# Editing a nanobody against a DUF2948 domain-containing protein

The target was a DUF2948 domain-containing protein from Candidatus Pelagibacterales.

Target sequence: MKLNAIDTEELKIIATVLQDGLIEVNDVKYLPSIRTFVVMITRFMWEEKIVNKTNYRTKAVLVFEDVLAAHARNIDQMDKAKVLELLTFNFYYNKSKNIEIELLFNNDATIKLETEVVQAKLEDQGEPWTVDEINKNNDT

Starting nanobody, numbered sequentially along the chain: QVQLVESGGGLVQPGRSLRLSCAASGYNFSNAFMAWYRQAPGKQRELVASILLSIYTKYADSVKGRFTISRDNGKNTVYLQMNSLKPEDTAVYYCNVIDSDYWGQGTQVTVSS

Predicted structure:
């Protein structure tokens, strides 16, 4: 799968595709010198579940361009092997008329990106693999 | 003790190709965030191409469709394939680990009739 987003409506489509995606803290990188935010994500292939009733995951790269700042909340950046579950994106314009894009994860973890425009790309990488169903383990 | 060494520059006619290499030593090149910059005489250094996580590439508009960045992690090397070279591409080309002080010494590319 290869998706581009240049507005918030297209970015919502990317958010839907990435629902319940798994991200290691070590696979999140802000590169301020090139104003780029990069995430390697293990996404659940919802399209395969719906069409073929198969449970696949694949690696994907999510990239945001024109990123002026990146801020994490409730994420221990020293815990590099910690896995975050991506829930959705939020968007709003700030007082400077820049766009705030919030990546919302489980356990109230967030990453907030300040961007000049919406410019994002999602691209699947490598071969998918089968998994058990998405476990919604109770906390017991 | 980190060293980046560019090679493959030279004098070529317009329309020809060159392949630049950037070999790293003293550094574990598992870092996927590499870039090529260039600096022409009297101009500011500019980003030419970047490669992130071995799979995400980005190019300056002036080189899109002509230049390709790639890497060989087994050889700890990043490449810049430069096709359809123009006189405007004449510059010293540098490789860099993005957001670091690690720079190569540069390799001269001259495109002239």
């Amino acid at each position: 799968m290869k998706l581009n987003a240049i507005d918030t409506e297209e970015l919502k489509i990317i958010a839907t595709v990435l629902q319940d995606g798994l991200i290691e803290v070590n696979d999140v990188k802000y590169l301020p010198s090139i104003r780029t935010f990069v995430v390697m994500i293990t996404r659940f292939m919802w399209e395969e579940k719906i069409v073929n009733k198969t449970n696949y995951r694949t690696k994907a790269v999510l990239v945001f361009e024109d990123v002026l700042a990146a801020h994490a909340r409730n994420i221990d950046q020293m815990d590099k092997a910690k896995v975050l579950e991506l829930l959705t994106f939020n968007f709003y314009y700030n007082k400077s008329k820049n766009i705030e894009i919030e990546l919302l994860f489980n356990n109230d973890a967030t990453i907030k990106l300040e961007t000049e425009v919406v410019q994002a790309k999602l691209e699947d990488q490598g071969e998918p693999w089968t998994v058990d169903e998405i476990n919604k383990n109770n906390d017991t | 003790q980190v060293q980046l060494v560019e090679s493959g520059g030279g004098l070529v006619q317009p329309g020809r190709s060159l392949r630049l290499s950037c070999a790293a030593s003293g550094y574990n090149f598992s870092n996927a965030f590499m870039a090529w910059y260039r600096q022409a005489p009297g101009k500011q250094r500019e980003l030419v191409a970047s490669i992130l996580l071995s799979i995400y590439t980005k190019y300056a508009d002036s080189v899109k469709g002509r230049f390709t960045i790639s890497r060989d992690n087994g050889k700890n090397t990043v490449y810049l394939q430069m096709n359809s070279l123009k006189p405007e591409d004449t510059a010293v080309y540098y490789c860099n680990v993005i957001d670091s002080d690690y720079w190569g010494q540069g390799t001269q590319v001259t495109v002239s009739s």

All structures and binding effects here were predicted rather than measured, and they may be mistaken.

## 1. I55T and D99Y

The first variant combined I55T in the nanobody's CDR2 loop with D99Y in CDR3. The starting design had no reliable pose on the target, so neither Ile55 nor Asp99 had known partners.

The pair underperformed in silico, and the starting design remained the running best. The variant's pose was also uncertain, leaving no contacts to explain the decline. Either the smaller, polar threonine or the bulky tyrosine could have been responsible.

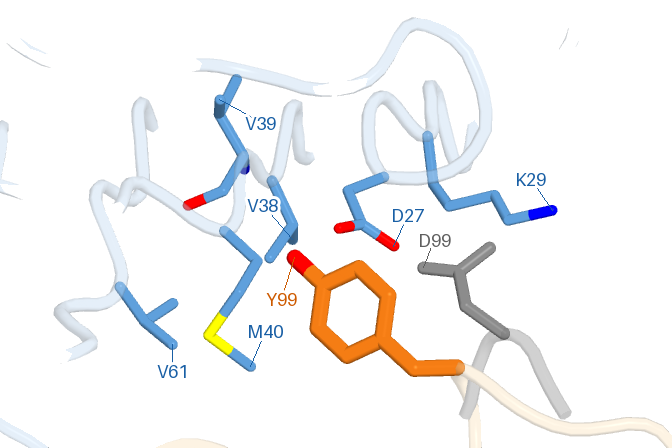
The D99Y edit near target Asp27, Lys29, Val38 and Met40, with the old binder laid onto the new pose, the old side chain gray, the new one orange and target residues blue. Throughout, dashed lines are the polar contacts of just the one model drawn; only those that persist from model to model count as bonds in the text.

## 2. D99N

D99N replaced the binder's Asp99, whose contacts were still unknown, with an amide of nearly the same shape.

This variant was predicted to bind more weakly and was dropped. Again no trustworthy pose emerged. Since asparagine keeps aspartate's size but lacks its charge and one of its accepting oxygens, the result hinted that the carboxylate itself was useful.

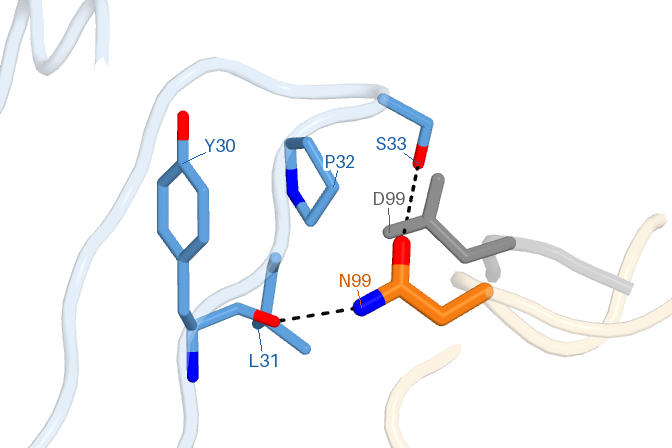
The D99N edit, with target Tyr30, Leu31, Pro32 and Ser33.

## 3. I55S

I55S exchanged the binder's hydrophobic Ile55, which had no established partner, for a small hydroxyl-bearing residue.

The modelled interface improved, and this variant became the running best. The nanobody now had a credible pose, with Ser55 hydrogen-bonded to Gln125 in a target loop. That bond may have helped, or a shorter side chain may simply have fitted better than isoleucine. Threonine had been tried only alongside D99Y, so its result could not separate these explanations.

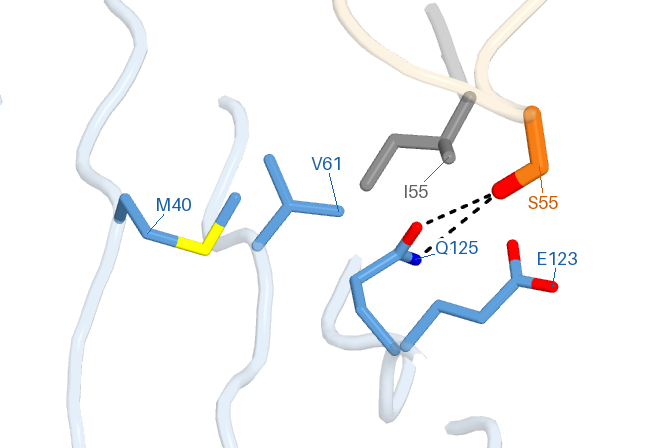
The I55S edit, with target Met40, Val61, Glu123 and Gln125.

## 4. F33Q

In the binder's CDR1, Phe33 rested against Lys29 and Leu31 on a target strand. F33Q replaced its aromatic ring with a slender, flexible side chain ending in an amide.

The edit was predicted to stabilize the complex greatly and was carried forward. Gln33 touched the same target residues, and the contact changes appeared in CDR2. Binder Leu52 gained packing against target Val38, and binder Leu53 against target Asp27 and Lys29, while binder Tyr56 lost a hydrogen bond to target Glu65. The rigid ring had probably kept the neighboring loop from settling onto the target. An edit can thus matter through its neighbors even when its own partners stay the same.

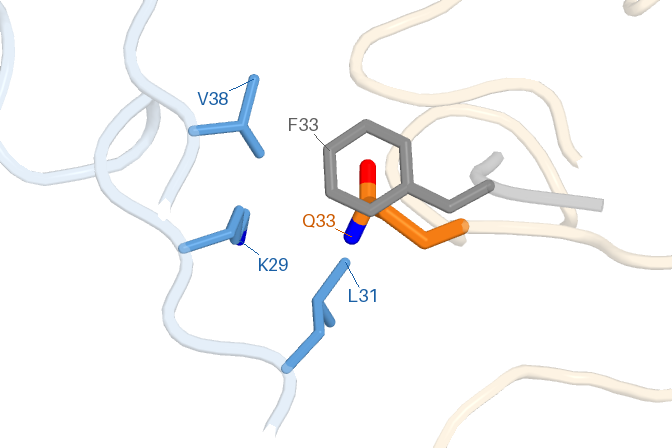
The F33Q edit, with target Lys29, Leu31 and Val38.

## 5. N31H and L53G

N31H altered the binder's Asn31, a CDR1 residue that only grazed target Asn26 and Lys29. L53G removed the side chain of binder Leu53, which lay across target Asp27, Lys29, Val38, Val39 and Met40.

Predicted binding was essentially unchanged, and neither edit was kept. His31 formed a hydrogen bond to target Asp27, while Gly53 merely brushed target Met40, Val61 and Gln125. Nearby, binder Leu52 lost target Leu31 and gained Val63, and binder Tyr56 gave up packing on target Val61 but recovered its bond to Glu65. The new bonds may have offset the lost packing, or glycine's flexibility may have let the loop adapt. The paired edits left this unresolved.

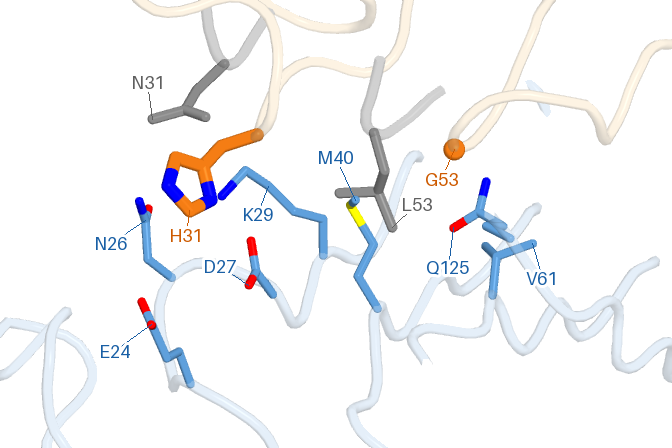
The L53G and N31H edits, with target residues including Asn26, Asp27, Lys29, Met40 and Val61.

## 6. S100T

S100T added a methyl group to the binder's Ser100, a CDR3 residue with no persistent contact with the target.

The variant performed about as well in silico as the running best, which stayed in place. Thr100 found no stable partner either, so this conservative edit probably had little opportunity to affect the interface.

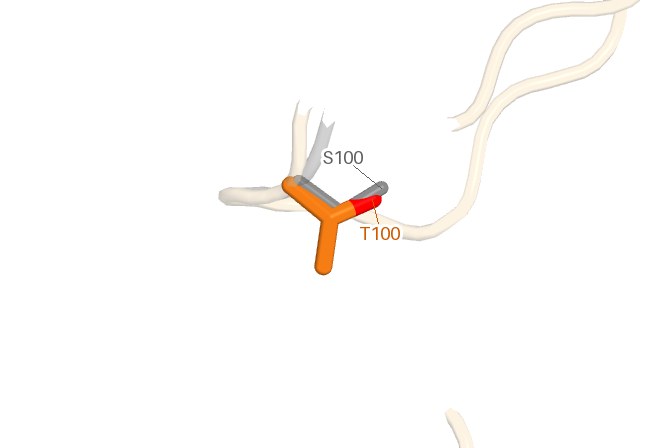
The S100T edit, with no target residue near enough to be drawn.

## 7. L53E and Y56S

L53E put a negative charge where the binder's Leu53 met target Asp27, Lys29 and the stretch from Val38 to Met40. Y56S removed the ring of binder Tyr56, which lay against target Val61, Val63 and Lys121.

The modelled interface deteriorated sharply, and both edits were discarded. Glu53 made no lasting contact, and Ser56 only skimmed target Val63 and Lys121. Binder Leu52 lost target Leu31, and binder Ser55 lost its bond to target Gln125. Other contacts appeared: binder Leu47 packed against target Ile34, binder Ser54 against target Val61, and binder Lys58 hydrogen-bonded to the Ile34 backbone.

A carboxylate likely suited this largely nonpolar patch poorly, especially beside target Asp27, and serine was probably too short to cover the valines. The share of the loss due to each edit was unknown.

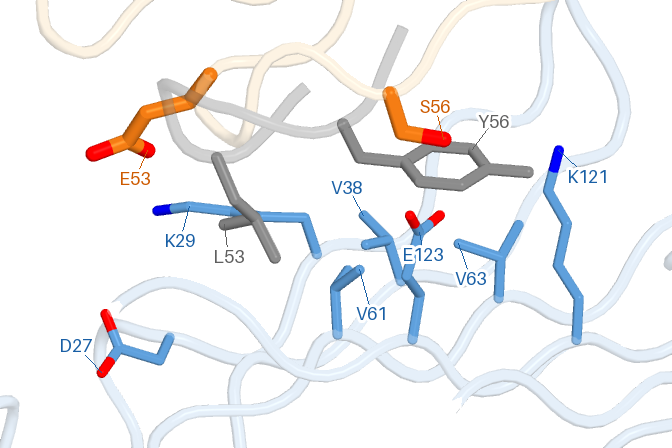
The L53E and Y56S edits, with target residues including Asp27, Lys29, Val38, Val61, Val63 and Lys121.

## 8. L53T

L53T changed the binder's Leu53 alone, putting a shorter, partly polar side chain in place of the one spanning target Asp27, Lys29, Val38, Val39 and Met40.

Much weaker binding was predicted, so leucine stayed. Thr53 packed only against target Val61. As in the glycine variant, binder Leu52 traded target Leu31 for Val63, and binder Tyr56 traded target Val61 for a bond to Glu65.

Losing leucine's broad coverage plausibly hurt, but that could not be the whole explanation, since the variant with Gly53 had held level. His31 may have compensated there, or threonine's branching next to the backbone may have constrained the loop in a way glycine did not.

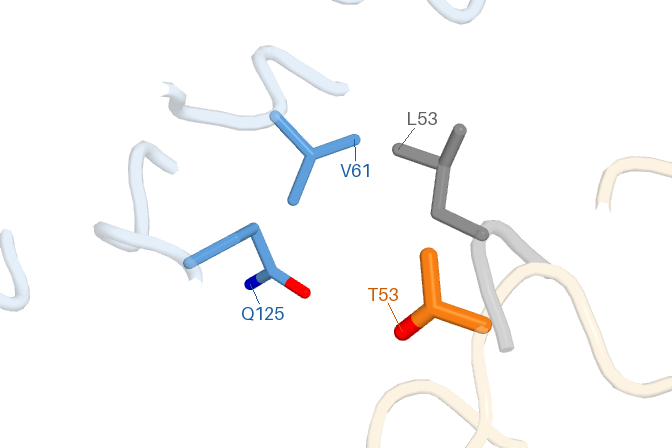
The L53T edit, with target Val61 and Gln125 and the old binder laid onto the new pose.

## 9. L52A and D99I

L52A shortened the binder's Leu52, which sat against target Leu31 and Val38. D99I made binder Asp99 hydrophobic. That aspartate had nestled against target Leu31, Pro32 and Ser33, hydrogen-bonding to both the backbone and the side chain of Ser33.

Together the edits were predicted to destabilize the complex severely, and they were not kept. The nanobody adopted a different pose, in which Ala52 had no consistent partner and Ile99 lay against target Asp27. Alanine has little reach, and an isoleucine side chain cannot form hydrogen bonds, so the variant may have lost both a nonpolar and a polar anchor. Neither edit could be blamed separately, although the earlier D99N result also pointed to the value of aspartate.

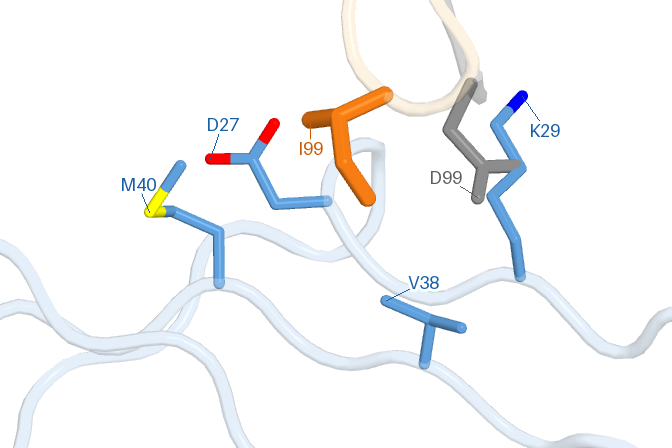
The D99I edit, with target Asp27, Lys29, Val38 and Met40 and the old binder laid onto the new pose.

## 10. I98Q

The binder's Ile98, in CDR3, packed against Leu31 on a target strand and Ile34 in the adjoining loop. I98Q introduced a longer side chain with a polar tip.

This variant underperformed badly in silico and was set aside. It had no reliable pose from which to read new contacts. A likely cause was that an amide against these hydrophobic residues would give up water without gaining hydrogen-bonding partners.

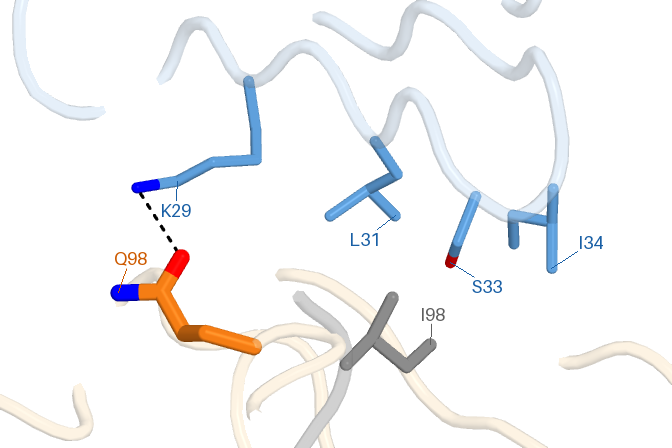
The I98Q edit, with target Lys29, Leu31, Ser33 and Ile34.

## 11. I98T

I98T kept the branching of the binder's Ile98 but offered target Leu31 and Ile34 a smaller side chain with a hydroxyl.

The variant was predicted to bind far more weakly, and the running best again kept isoleucine. Its placement on the target was uncertain too. With both a long and a short polar residue faring poorly, the position appeared to need hydrophobic bulk, and branching alone was evidently insufficient.

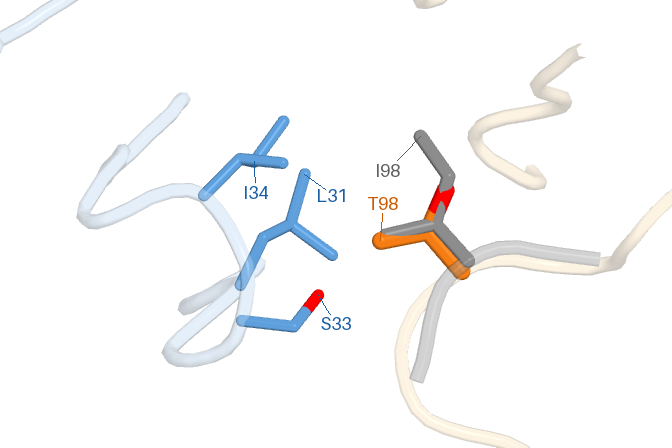
The I98T edit, with target Leu31, Ser33 and Ile34.

## 12. S50G and S55V

Both edits fell in CDR2. S50G removed the side chain of binder Ser50, which had no regular contact with the target. S55V replaced binder Ser55, the hydrogen-bonding partner of target Gln125, with a small hydrophobic residue.

This pair outperformed the running best in silico and took its place. Val55 packed against target Gln125, Gly50 still had no steady partner, and the binder's framework residue Leu47 gained contact with target Ile34.

The hydrogen bond at position 55 was therefore dispensable in this setting. Serine and valine are both smaller than the original isoleucine, so size may have mattered more than polarity. Glycine might also have given Leu47 room to approach the target, but neither edit was tested alone.

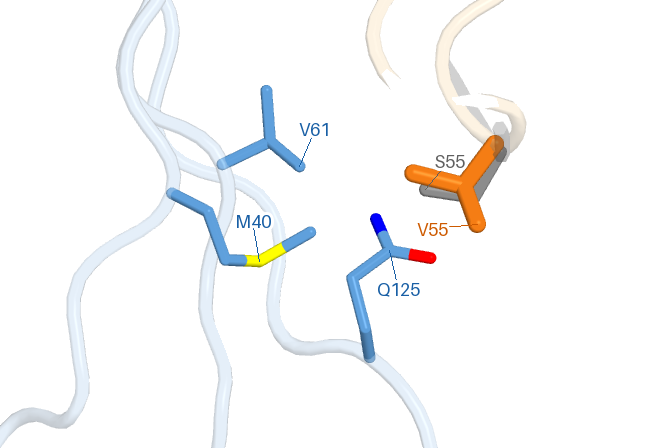
The S55V edit, with target Met40, Val61 and Gln125.

## 13. Y56N

In the new running best, binder Tyr56 covered Val61 and Val63 on a target strand. Y56N replaced its ring with a short amide.

The modelled interface deteriorated markedly, and the edit was rejected. Asn56 still reached target Val61 but lost Val63. It was probably too short and too polar to cover the valines, consistent with the poor showing of the variant carrying Ser56.

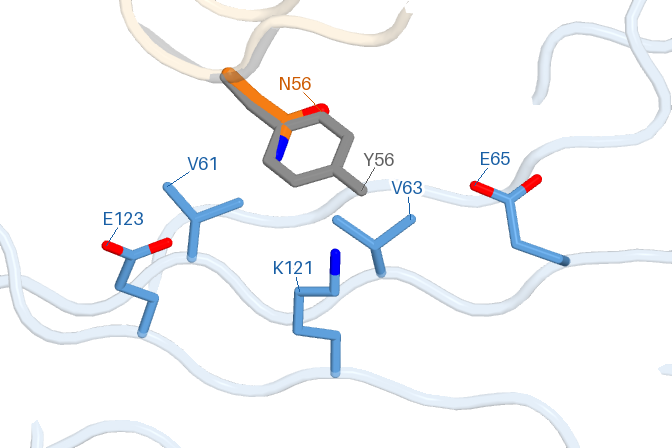
The Y56N edit, with target Val61, Val63, Glu65, Lys121 and Glu123.

## 14. Y56Q

Y56Q offered the partners of binder Tyr56, target Val61 and Val63, an amide one methylene longer than asparagine.

It too was predicted to destabilize the complex, though less severely, and tyrosine was retained. Gln56 reached both valines, which may explain the milder loss. Touching the same residues did not make it equivalent to tyrosine, whose broad, flat ring presumably buried more nonpolar surface.

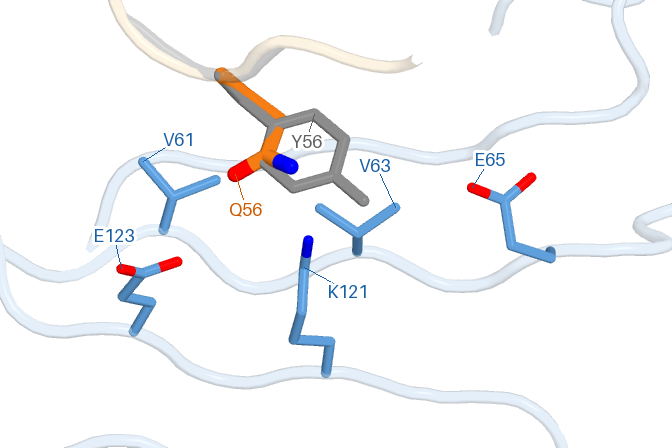
The Y56Q edit, with target Val61, Val63, Glu65, Lys121 and Glu123.

## 15. Q33W

Q33W placed the largest aromatic side chain where the binder's Gln33 lay against target Lys29 and Leu31.

Predicted binding fell steeply, and glutamine stayed. No dependable pose remained, so the cause could only be inferred. Phenylalanine had also done far worse than glutamine here, suggesting that the space could not comfortably hold a bulky ring.

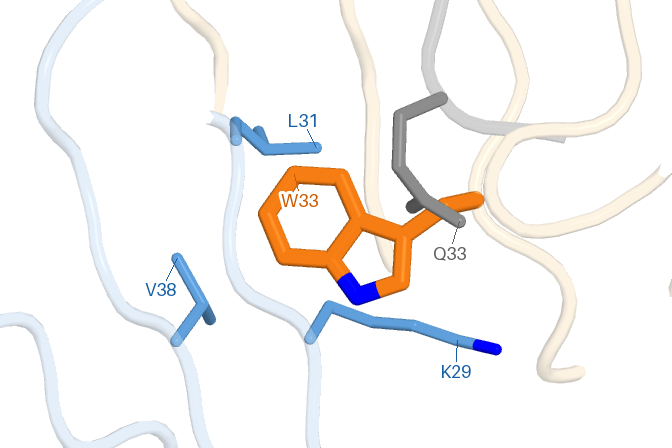
The Q33W edit, with target Lys29, Leu31 and Val38.

## What the predictions favored

The best design overall was variant 12, carrying F33Q, S50G and I55V relative to the start. It had a confidently modelled interface and was predicted to bind far more tightly than the starting nanobody.

Final sequence: QVQLVESGGGLVQPGRSLRLSCAASGYNFSNAQMAWYRQAPGKQRELVAGILLSVYTKYADSVKGRFTISRDNGKNTVYLQMNSLKPEDTAVYYCNVIDSDYWGQGTQVTVSS

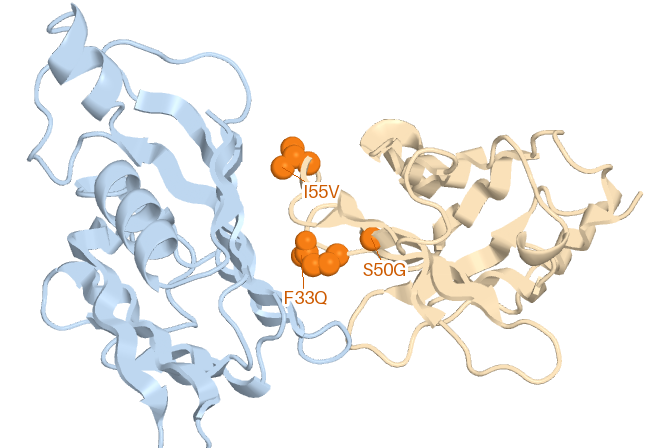
The whole final complex, with the target pale blue, the binder pale orange and the side chains that differ from the start as orange spheres.

The predictions favored hydrophobic coverage of the target's strands and the loop containing Ile34. Binder Leu52 met target Leu31 and Val38, while binder Leu53 spanned target Asp27, Lys29 and Val38 through Met40. An aromatic Tyr56 suited target Val61 and Val63, and a bulky aliphatic Ile98 suited target Leu31 and Ile34. Support from single edits was clear for positions 53, 56 and 98, whereas Leu52 was changed only in a pair.

Polar contacts complemented that packing. Binder Asp99 hydrogen-bonded to target Ser33 and was preferred even over asparagine. Binder Lys58 formed a hydrogen bond to target Thr36 and a salt bridge with target Glu65, and binder Leu47 touched target Ile34, though neither position was edited. The models also favored a slender glutamine at binder position 33, beside target Lys29 and Leu31, and a small residue at 55, beside target Gln125, with valine and Gly50 the best combination tried.

The choices to avoid, by these predictions, were aromatic bulk at binder position 33, threonine at 53, smaller polar residues at 56, polar residues at 98 and loss of the carboxylate at 99. Glutamate at 53 and alanine at 52 also looked unfavorable, though each was seen only alongside another edit.